User: A tryptophan lies on a helix of AbiGi, an abortive phage resistance antitoxin from Gammaproteobacteria, with acidic side chains on the same surface. I want to learn what a nanobody needs in order to hold that site. Here are the sequences.
Target, AbiGi: MPAKSHTLFHFTRSSGTLKSILKNGFWPRYCLEDIKWIEDEDNEFVAYPMVCFCDIPLSRVEEHVGFYGEFGLGLTKEWALKNGMTPVHYISQTSELPKSYNTLVDLLGESDKKDQGWEVLRFMLAHTKPLEGRMSVSGELINKEFHQESEWRYIARNENIHDTIVGNDYKTQEFIEGRNNETKRFCMLKFLPSDIKYIFVRNDSDIPEIIKFIQSELGGYPLNDVLLLISRVTSLESIRNDV
Starting nanobody: QVQLVESGGGLVQAGDSLRLSCAASGRLSAFYAFGWFRQALGKEREFVAVIGWGSDSTYYTDSVKGRFTISRDNAKNTVYLQMNSLKPEDTAVYYCARYFRLSGPLSEFDRYPDYWGQGTQVTVSS

In silico complex, binder last:
């Protein structure tokens, strides 16, 4: 039977971040995306406020944790669709699509609804990636084949936040954190215990800590929901030992 | 690499007209917009007008509406500021600036310029 995923995974590097997600939901933060594929030599990156998920089968989770972290959550695709998430549109840089975006930009300049069109275009571009490109990891550029990530994305939109951050503005940590605080205030992505299919921790020794956290901080939910959530906790250490 | 070179400044009398030009080098696409800022002696630099490179979308500060017109000539890679009915308070150094439109709408331009010209002096005598 072909592998079929019903779950989207989000990984993180620390139990502290996992606990914050469990308590408060996902925090859309401004993430750099390579935009050189749309012919901009001088503005090579744009940051969009987003939360990213991997659409992979459970059997492939181990492939991703080395890069993204050994703590994580698996959420249902039903929850993702309810929140308007969609797979990233991966394009070939040698196709006609980059040129088509430039043509669309020119046509927007002739439209009576220019500002609305620009907002729509930015939203579409926030869901589009080349097949491969550059990304910034700890301030260092690396090349990556993006389409192998099978990414789904939540792009935050709200009248009180900015759609993008570009160029020099992204290099200033105080500025970025100011923008991230706006998305924390207006755009947190929420879920219920029943939306969670898996909770991953690094080692078996992390399990009691997470269970105690769930009991103490999420105990306001119905008891059966909390008990089921606790049953979703497993360690990557345990999974590795059975393969 | 982008360079912006202003020209057309000078000394004129109140009520006169003057046309500033900003010649841009480098790659230009519909993703860019160009604007004019000015700085009077002892004051902060202030926004005057902006136009999209691939569109006729414009935005002006209130004090120049109806008197100043921003325009472009894509074949010459040039942006213009036609200044009519000049007043002594229009006296300033005028700067051309460029910004990337994916940063946000034209109405929020004040935080977006990534390249600036060297400026051209406009002096309006009473």
């Amino acid at each position: 039977m072909p592998a079929k995923s019903h779950t989207l995974f989000h990984f993180t590097r620390s139990s502290g971040t996992l606990k914050s997600i469990l308590k408060n939901g996902f925090w859309p933060r401004y993430c750099l995306e390579d935009i050189k594929w749309i012919e901009d030599e001088d503005n090579e990156f744009v940051a969009y406020p987003m939360v990213c998920f991997c659409d992979i089968p459970l059997s492939r989770v181990e492939e991703h944790v080395g890069f993204y972290g050994e703590f994580g959550l698996g959420l249902t695709k039903e929850w993702a669709l309810k929140n308007g998430m969609t797979p990233v549109h991966y394009i070939s840089q040698t196709s006609e699509l980059p040129k088509s975006y430039n043509t669309l930009v020119d046509l927007l300049g002739e439209s009576d609804k220019k500002d609305q069109g620009w907002e729509v275009l930015r939203f579409m571009l926030a869901h589009t990636k080349p097949l491969e490109g550059r990304m910034s990891v700890s301030g260092e550029l690396i090349n990556k084949e993006f389409h192998q990530e099978s990414e789904w994305r939540y792009i935050a939109r709200n009248e009180n936040i900015h759609d993008t951050i570009v160029g020099n503005d992204y290099k200033t940590q105080e500025f970025i954190e100011g923008r991230n605080n706006e998305t924390k205030r207006f755009c947190m992505l929420k879920f219920l215990p029943s939306d969670i299919k898996y909770i991953f921790v690094r080692n078996d020794s992390d399990i009691p800590e997470i269970i105690k956290f769930i009991q103490s901080e999420l105990g306001g939910y119905p008891l059966n929901d909390v008990l089921l959530l606790i049953s979703r906790v497993t360690s990557l250490e345990s999974i590795r030992n059975d393969v | 690499q982008v360079q912006l070179v202003e020209s057309g400044g000078g000394l004129v009398q109140a009520g006169d007209s003057l046309r500033l030009s900003c010649a841009a080098s480098g790659r230009l696409s519909a993703f860019y917009a160009f604007g004019w800022f000015r700085q009077a002696l002892g004051k902060e630099r202030e926004f005057v007008a902006v136009i999209g490179w691939g569109s006729d979308s414009t935005y002006y500060t209130d004090s120049v509406k109806g008197r100043f017109t921003i325009s472009r000539d894509n074949a010459k890679n040039t942006v213009y500021l036609q200044m009519n009915s000049l007043k002594p308070e229009d006296t300033a150094v005028y700067y051309c600036a460029r910004y990337f439109r994916l940063s946000g709408p034209l109405s929020e331009f004040d935080r977006y310029p990534d390249y600036w010209g060297q400026g051209t002096q406009v002096t309006v005598s009473s």
What does the site look like, and how far can we trust what we say about it?

Expert: The tryptophan is the target's Trp118. Around it are greasy residues (Val105, Leu121, Leu125), acids (Asp106, Asp115, Glu119) and two bases (Lys114, Arg122). Loops add Glu39, Asp42, Asn43 and the stretch from His162 to Gly167. Structures and binding changes alike are computed by a model that scores predicted complexes; nothing here is measured. The starting nanobody has no dependable predicted pose, so its contacts can't be read. Both chains are numbered straight along the sequences.

User: The first round is F31R/P105N, one swap in CDR1 and one in CDR3. What's the effect on binding to the target?

Expert: Positive, by prediction, and both swaps are carried forward. There are no reliable earlier contacts to compare. In the new model, Arg31 forms a salt bridge with the target's Asp40 and hydrogen bonds to Asn102 and the backbone of Ile38. Asn105 lies against Asp115 and Glu119, and hydrogen-bonds to Glu119 and Arg122. Polar side chains plausibly suit this charged surface better than Phe and Pro, but the round can't say which swap matters more.

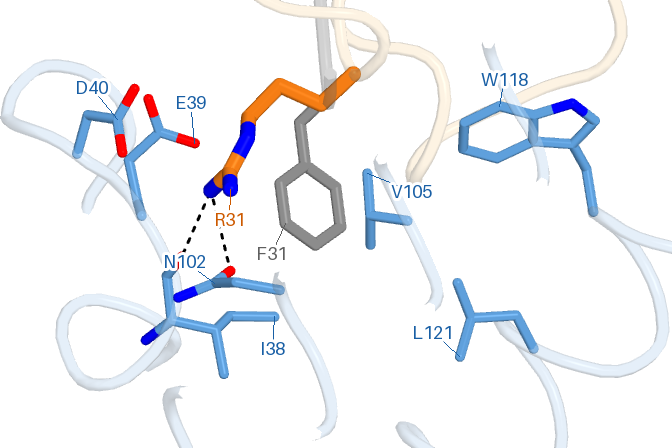
Close-up of F31R, with the old side chain in gray, the new one in orange and target residues in blue, including Ile38, Glu39, Asp40, Asn102 and Trp118. In every panel, a dashed line is a polar contact in that particular model; the description keeps to bonds found in a majority of the models.

User: Next, G104Q/P113I, both in CDR3. Gly104 just grazes the target's Arg122, and Pro113 just grazes Asp169. Which direction does the affinity move?

Expert: Nowhere, according to the model; the running best stays. Residue 104 gains a hydrogen bond to Arg122, but through its backbone, so the new Gln side chain isn't what makes it. Ile113 loses the slight touch on Asp169. Elsewhere, Tyr112 picks up a hydrogen bond to the backbone of Thr164, and the binder's Glu108 no longer sits near the like-charged Glu119. Those look like small improvements, yet the predicted affinity doesn't follow them.

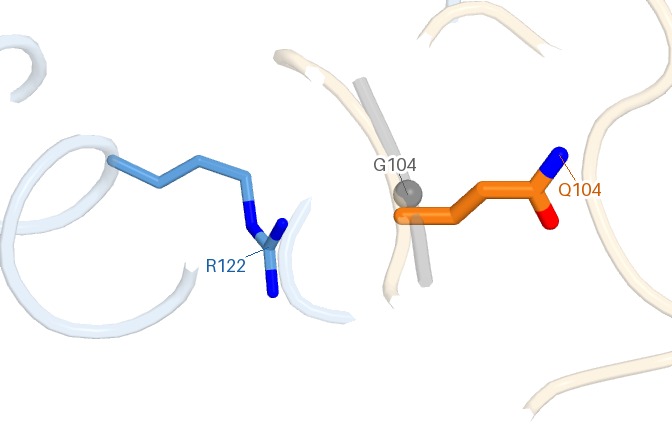
Close-up of G104Q beside the target's Arg122.

User: Now R101Y/S103V, also in CDR3. Arg101 lies against Trp118 and its backbone bonds to Arg122; Ser103 touches Val166 and its backbone bonds to Thr164. What's the binding verdict?

Expert: Indifferent: no real change is predicted, and the swaps are dropped. Tyr101 keeps Trp118 and the backbone bond, and adds Val105 and Leu121. Val103 keeps Val166 but loses the bond to Thr164, which Leu102's backbone takes up. Meanwhile Arg31 loses Asp40 and the Ile38 backbone, and Asn105 loses its bond to Glu119. The greasy gains and polar losses may simply offset each other.

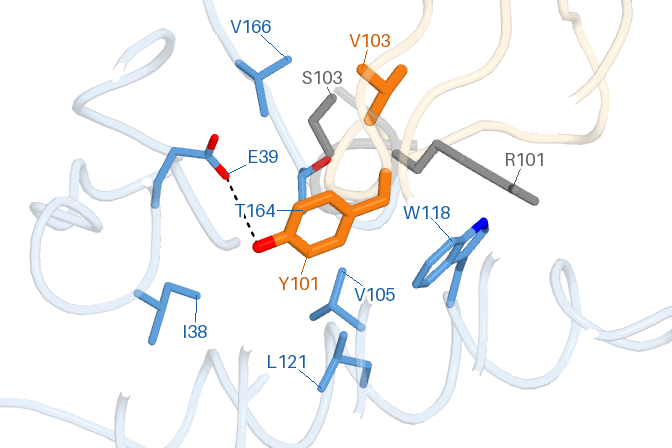
Close-up of R101Y and S103V, with target residues including Val105, Trp118, Leu121, Thr164 and Val166.

User: Suppose residue 101 shrinks instead: R101A/S107T. Ser107, in the same loop, hydrogen-bonds to the target's Asp115. Do we lose affinity?

Expert: Yes, affinity is predicted to fall, so the running best stands. Ala101 still reaches Trp118 and keeps the backbone bond to Arg122. Thr107, though, has no steady contact, and Asn105 again loses Glu119. Fewer polar links to the acidic helix may be the reason, but the two swaps aren't separated.

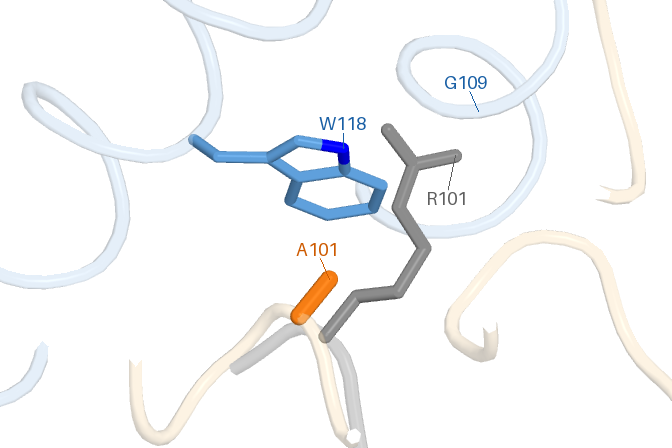
Close-up of R101A near the target's Gly109 and Trp118.

User: Then F109Y/Y112F, which moves a hydroxyl from one CDR3 position to another. Phe109 has no steady contact; Tyr112 lies against Asp169 and Arg179 and hydrogen-bonds to Arg179. Does this push affinity up or down?

Expert: Up, in the model's estimate, and the pair is carried forward. Tyr109 still has no steady contact. Phe112 gives up Asp169 and Arg179 and settles against Phe175, while Arg98 gains contact with Asp42. One aromatic ring meeting another is a plausible benefit, though the pair was tested together.

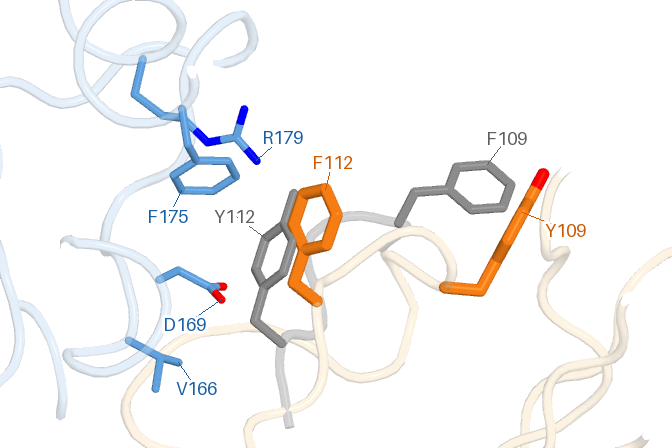
Close-up of Y112F and F109Y, with the target's Val166, Asp169, Phe175 and Arg179.

User: R101Y returns, this time with E108G. Glu108 has no steady contact in the running best. What's the effect?

Expert: Positive, again by prediction, and both swaps join the running best. Tyr101 now covers Val105, Trp118 and Leu125 and keeps its backbone bond to Arg122. Gly108 touches nothing steadily. Ser57 gains a hydrogen bond to Lys114, Leu102 gains contact with Arg122, and Phe100 trades Ile35 for Val166. Arg31 loses Asp40 and the Ile38 backbone, as it did in the earlier Tyr101 round. An aromatic side chain plausibly suits this greasy patch, but that earlier round was neutral, so the partner swap or the changed background may matter too.

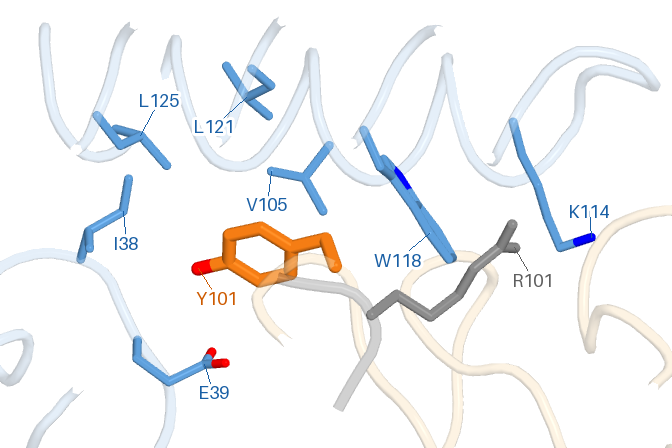
Close-up of R101Y, with target residues including Val105, Trp118, Leu121 and Leu125.

User: A single swap next: D114Y, late in CDR3. Asp114 hydrogen-bonds to the target's Asn43 and touches Val166. Which way does affinity go?

Expert: Downward, and steeply, in the prediction; Asp114 stays. Tyr114 still lies against Asn43 and Val166, but the hydrogen bond is gone. Losing that polar link probably hurts, though one bond may not account for so large a drop.

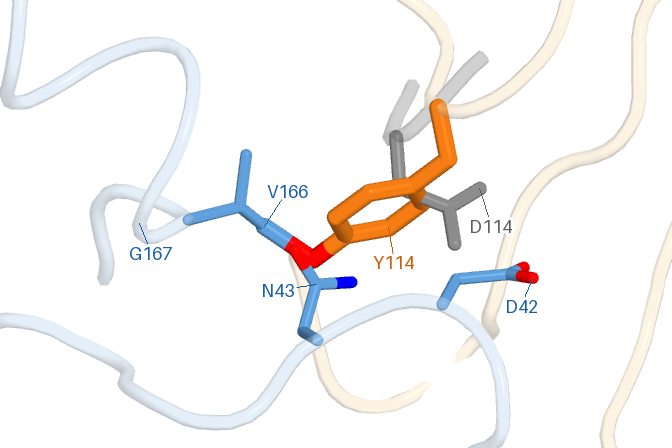
Close-up of D114Y near the target's Asp42, Asn43, Val166 and Gly167.

User: What about A33V/Y101T? Ala33, in CDR1, only brushes Lys114, while Tyr101 sits on the greasy patch. What's the verdict?

Expert: Unfavorable: much weaker binding is predicted, and the swaps are dropped. The whole pose shifts, and neither Val33 nor Thr101 has a steady contact. Trp53 now meets Gly109, and Phe100 meets Ile35 and Val46, but Ala30 loses Asp106 and Gly109, and Ser55 loses Glu110. Thr is smaller than Tyr and has no ring to cover Trp118, which may contribute; Val33's share is unknown.

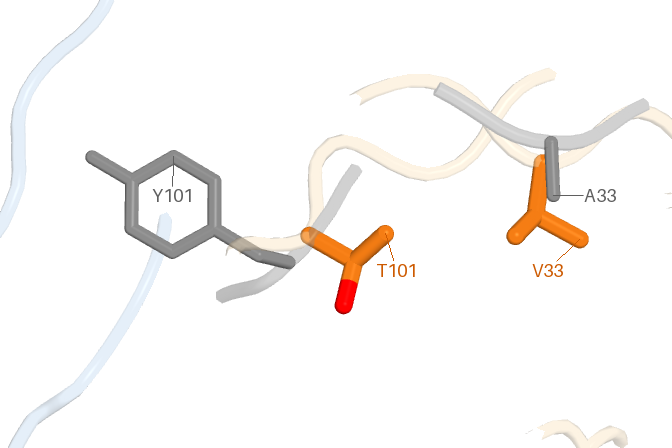
Close-up of Y101T and A33V, with the old binder laid onto the new pose and no target residue close enough to draw.

User: A gentler one, G54A in CDR2, where Gly54 barely meets Gly109 and Glu110. If we make it, do we lose affinity?

Expert: No, affinity is predicted to hold, with no gain, so the running best is unchanged. Ala54 rests more firmly against Glu110, but a single methyl group probably adds too little to matter.

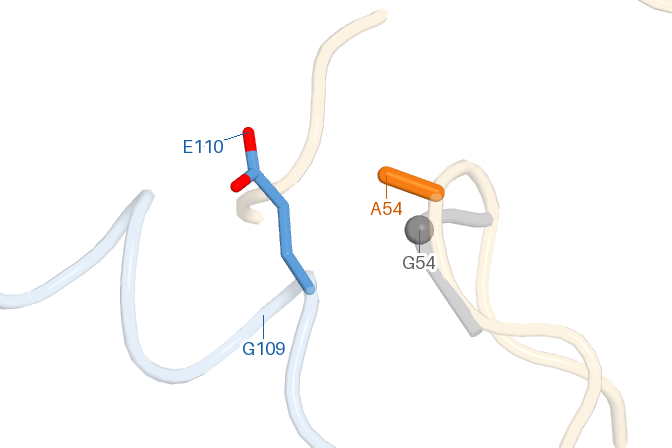
Close-up of G54A beside the target's Gly109 and Glu110.

User: Next, S55N/D110S. Ser55, in CDR2, lies against Glu110; Asp110, in CDR3, bonds to His162 through its backbone. Up or down?

Expert: Neither direction, the model suggests, and the running best stays. Asn55 keeps Glu110, adds a hydrogen bond to that residue's backbone and reaches Ser111. Ser110 lies against His162 but loses the backbone bond, and Ser57 loses Lys114. Contacts gained and lost may roughly balance.

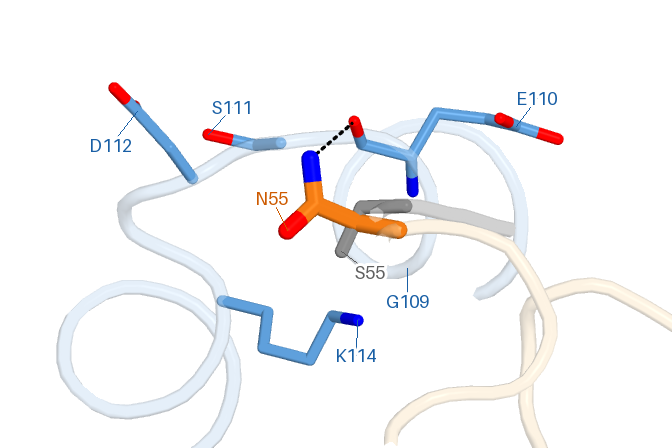
Close-up of S55N, with target residues including Glu110, Ser111 and Lys114.

User: With so many acids about, try two arginines: S29R/S55R. Ser29, in CDR1, hydrogen-bonds to Asp106, and Ser55 touches Glu110. What's the effect?

Expert: Negative, and strongly so, by prediction; both serines stay. Neither arginine finds a steady contact. Trp53 gains Lys114, and Val2's backbone bonds to Asp42, but Ala30 loses Asp106, Ser57 loses Lys114 and Tyr101 loses its backbone bond to Arg122. The larger side chains may disturb a close fit. Opposite charge nearby clearly isn't enough, and the round doesn't show which arginine costs more.

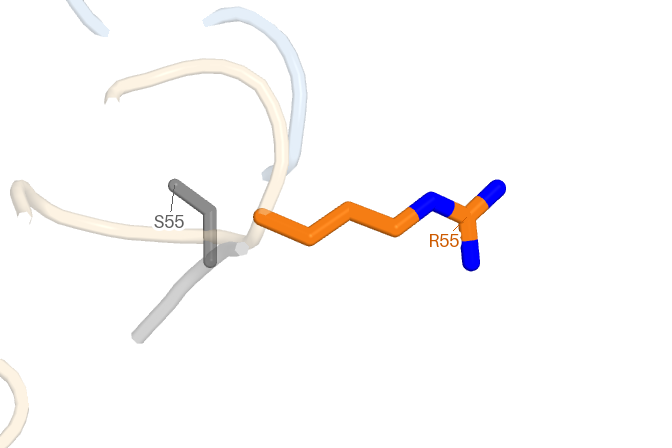
Close-up of S55R, with the old binder laid onto the new pose and no target residue close enough to draw.

User: Now R98W/Y101E, in CDR3. Arg98 forms a salt bridge with the target's Asp42, and Tyr101 still covers Trp118. Which direction does affinity move?

Expert: Downward, by a large predicted margin, and the running best is kept. The variant has no dependable pose, so its new contacts can't be read. The pair removes a positive charge that faces Asp42 and puts a negative one in place of an aromatic ring on a greasy patch. Either change could plausibly hurt.

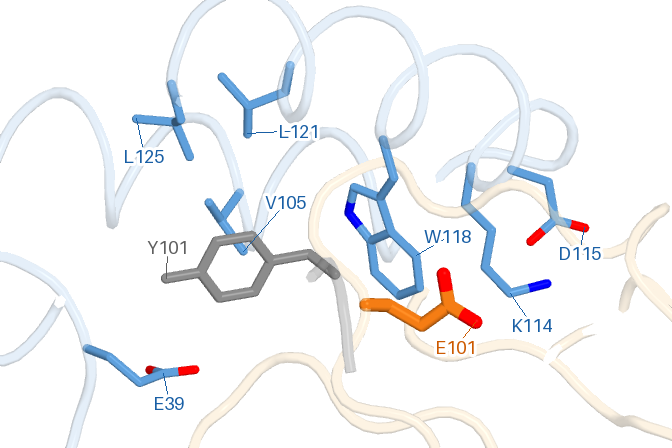
Close-up of Y101E, with the variant laid onto the earlier design's pose and target residues including Glu39, Val105, Trp118 and Leu125.

User: Could a big ring in CDR2 help cover the tryptophan? G52W replaces a glycine that only skims Lys114. What's the verdict?

Expert: Unfavorable: weaker binding is predicted, and Gly52 stays. Trp52 does reach Lys114 and Trp118. But Tyr101 loses Leu125, Ser55 loses Glu110, and Ala30 moves from Asp106 to Glu110. The bulk probably displaces neighbors that already fit.

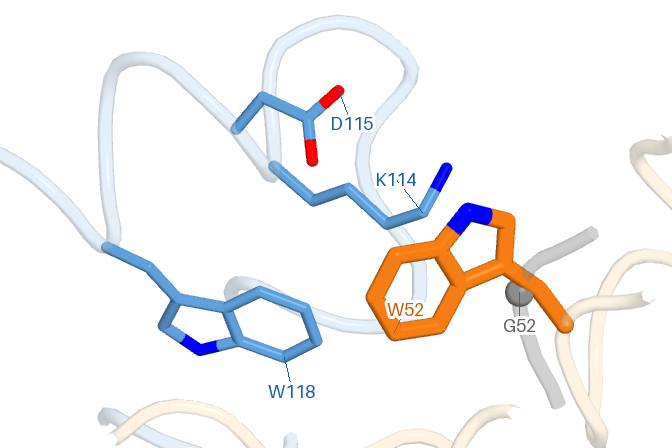
Close-up of G52W beside the target's Lys114, Asp115 and Trp118.

User: And Y99F, in CDR3? Tyr99 has no steady contact with the target. Do we lose affinity by removing its hydroxyl?

Expert: No, we gain it, according to the prediction, and Phe99 is carried forward. It makes no steady contact either. Asp110 now lies against His162, though close to the like-charged Asp163, and Val2 loses Asp42. These contacts don't explain the gain.

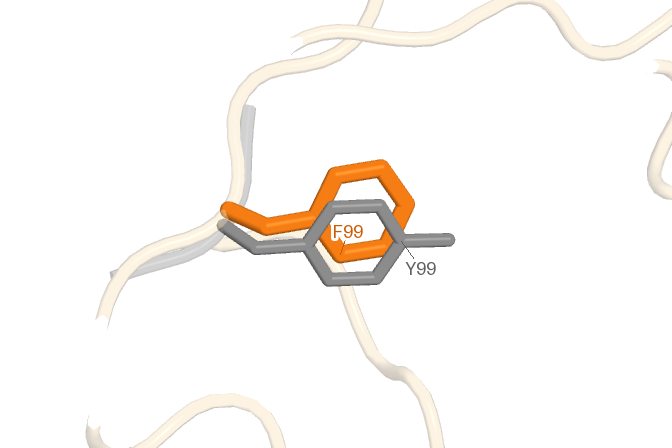
Close-up of Y99F, with no target residue close enough to draw.

User: So which design ends up best, and what does it carry?

Expert: The one with Y99F, which also holds F31R, R101Y, P105N, E108G, F109Y and Y112F. It is predicted to bind far better than the start, with a confident modelled interface.
Final nanobody: QVQLVESGGGLVQAGDSLRLSCAASGRLSARYAFGWFRQALGKEREFVAVIGWGSDSTYYTDSVKGRFTISRDNAKNTVYLQMNSLKPEDTAVYYCARFFYLSGNLSGYDRFPDYWGQGTQVTVSS

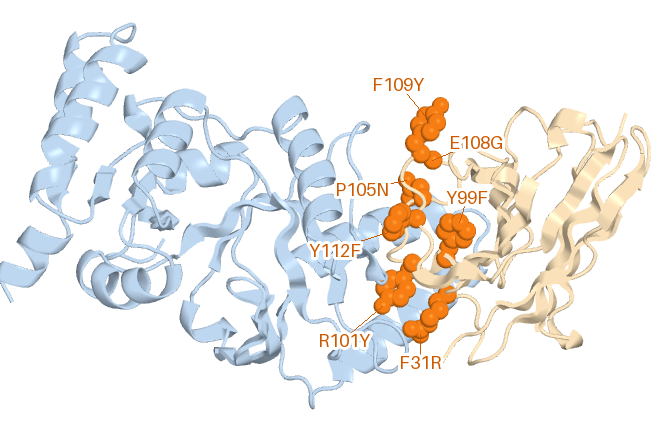
The whole final complex, with the target in pale blue, the binder in pale orange and the side chains that differ from the start as orange spheres.

User: What, then, does this target want from a binder?

Expert: The predictions favor a CDR3 that does most of the work, with CDR1 and CDR2 fitting closely beside it. At 101, they favor an aromatic: Tyr101 covers Val105, Trp118 and Leu125 and bonds to Glu39. Ala, Thr and Glu there all came in losing pairs, so the evidence is consistent but not isolated. Phe112 suits Phe175, while Phe100 and Leu102 offer greasy contact to Val166 and Val46.

Charge needs a precise partner. Arg31 pairs with Glu39 and Asp106, and Arg98 with Asp42. Polar Asn105 and Ser107 serve Asp115, and Asn105 also bonds to Arg122. Asp114 should stay for its bond to Asn43; of the contact residues, it has the clearest support, because it was swapped alone.

In CDR1 and CDR2, small is the safer choice. Ser29 and Ser55 fit beside Asp106 and Glu110, Ala at 54 is tolerated, and Trp at 52 is best avoided. Avoid, too, adding arginines just because acids are near. And keep some humility: Y99F helps in the model without a contact to explain it.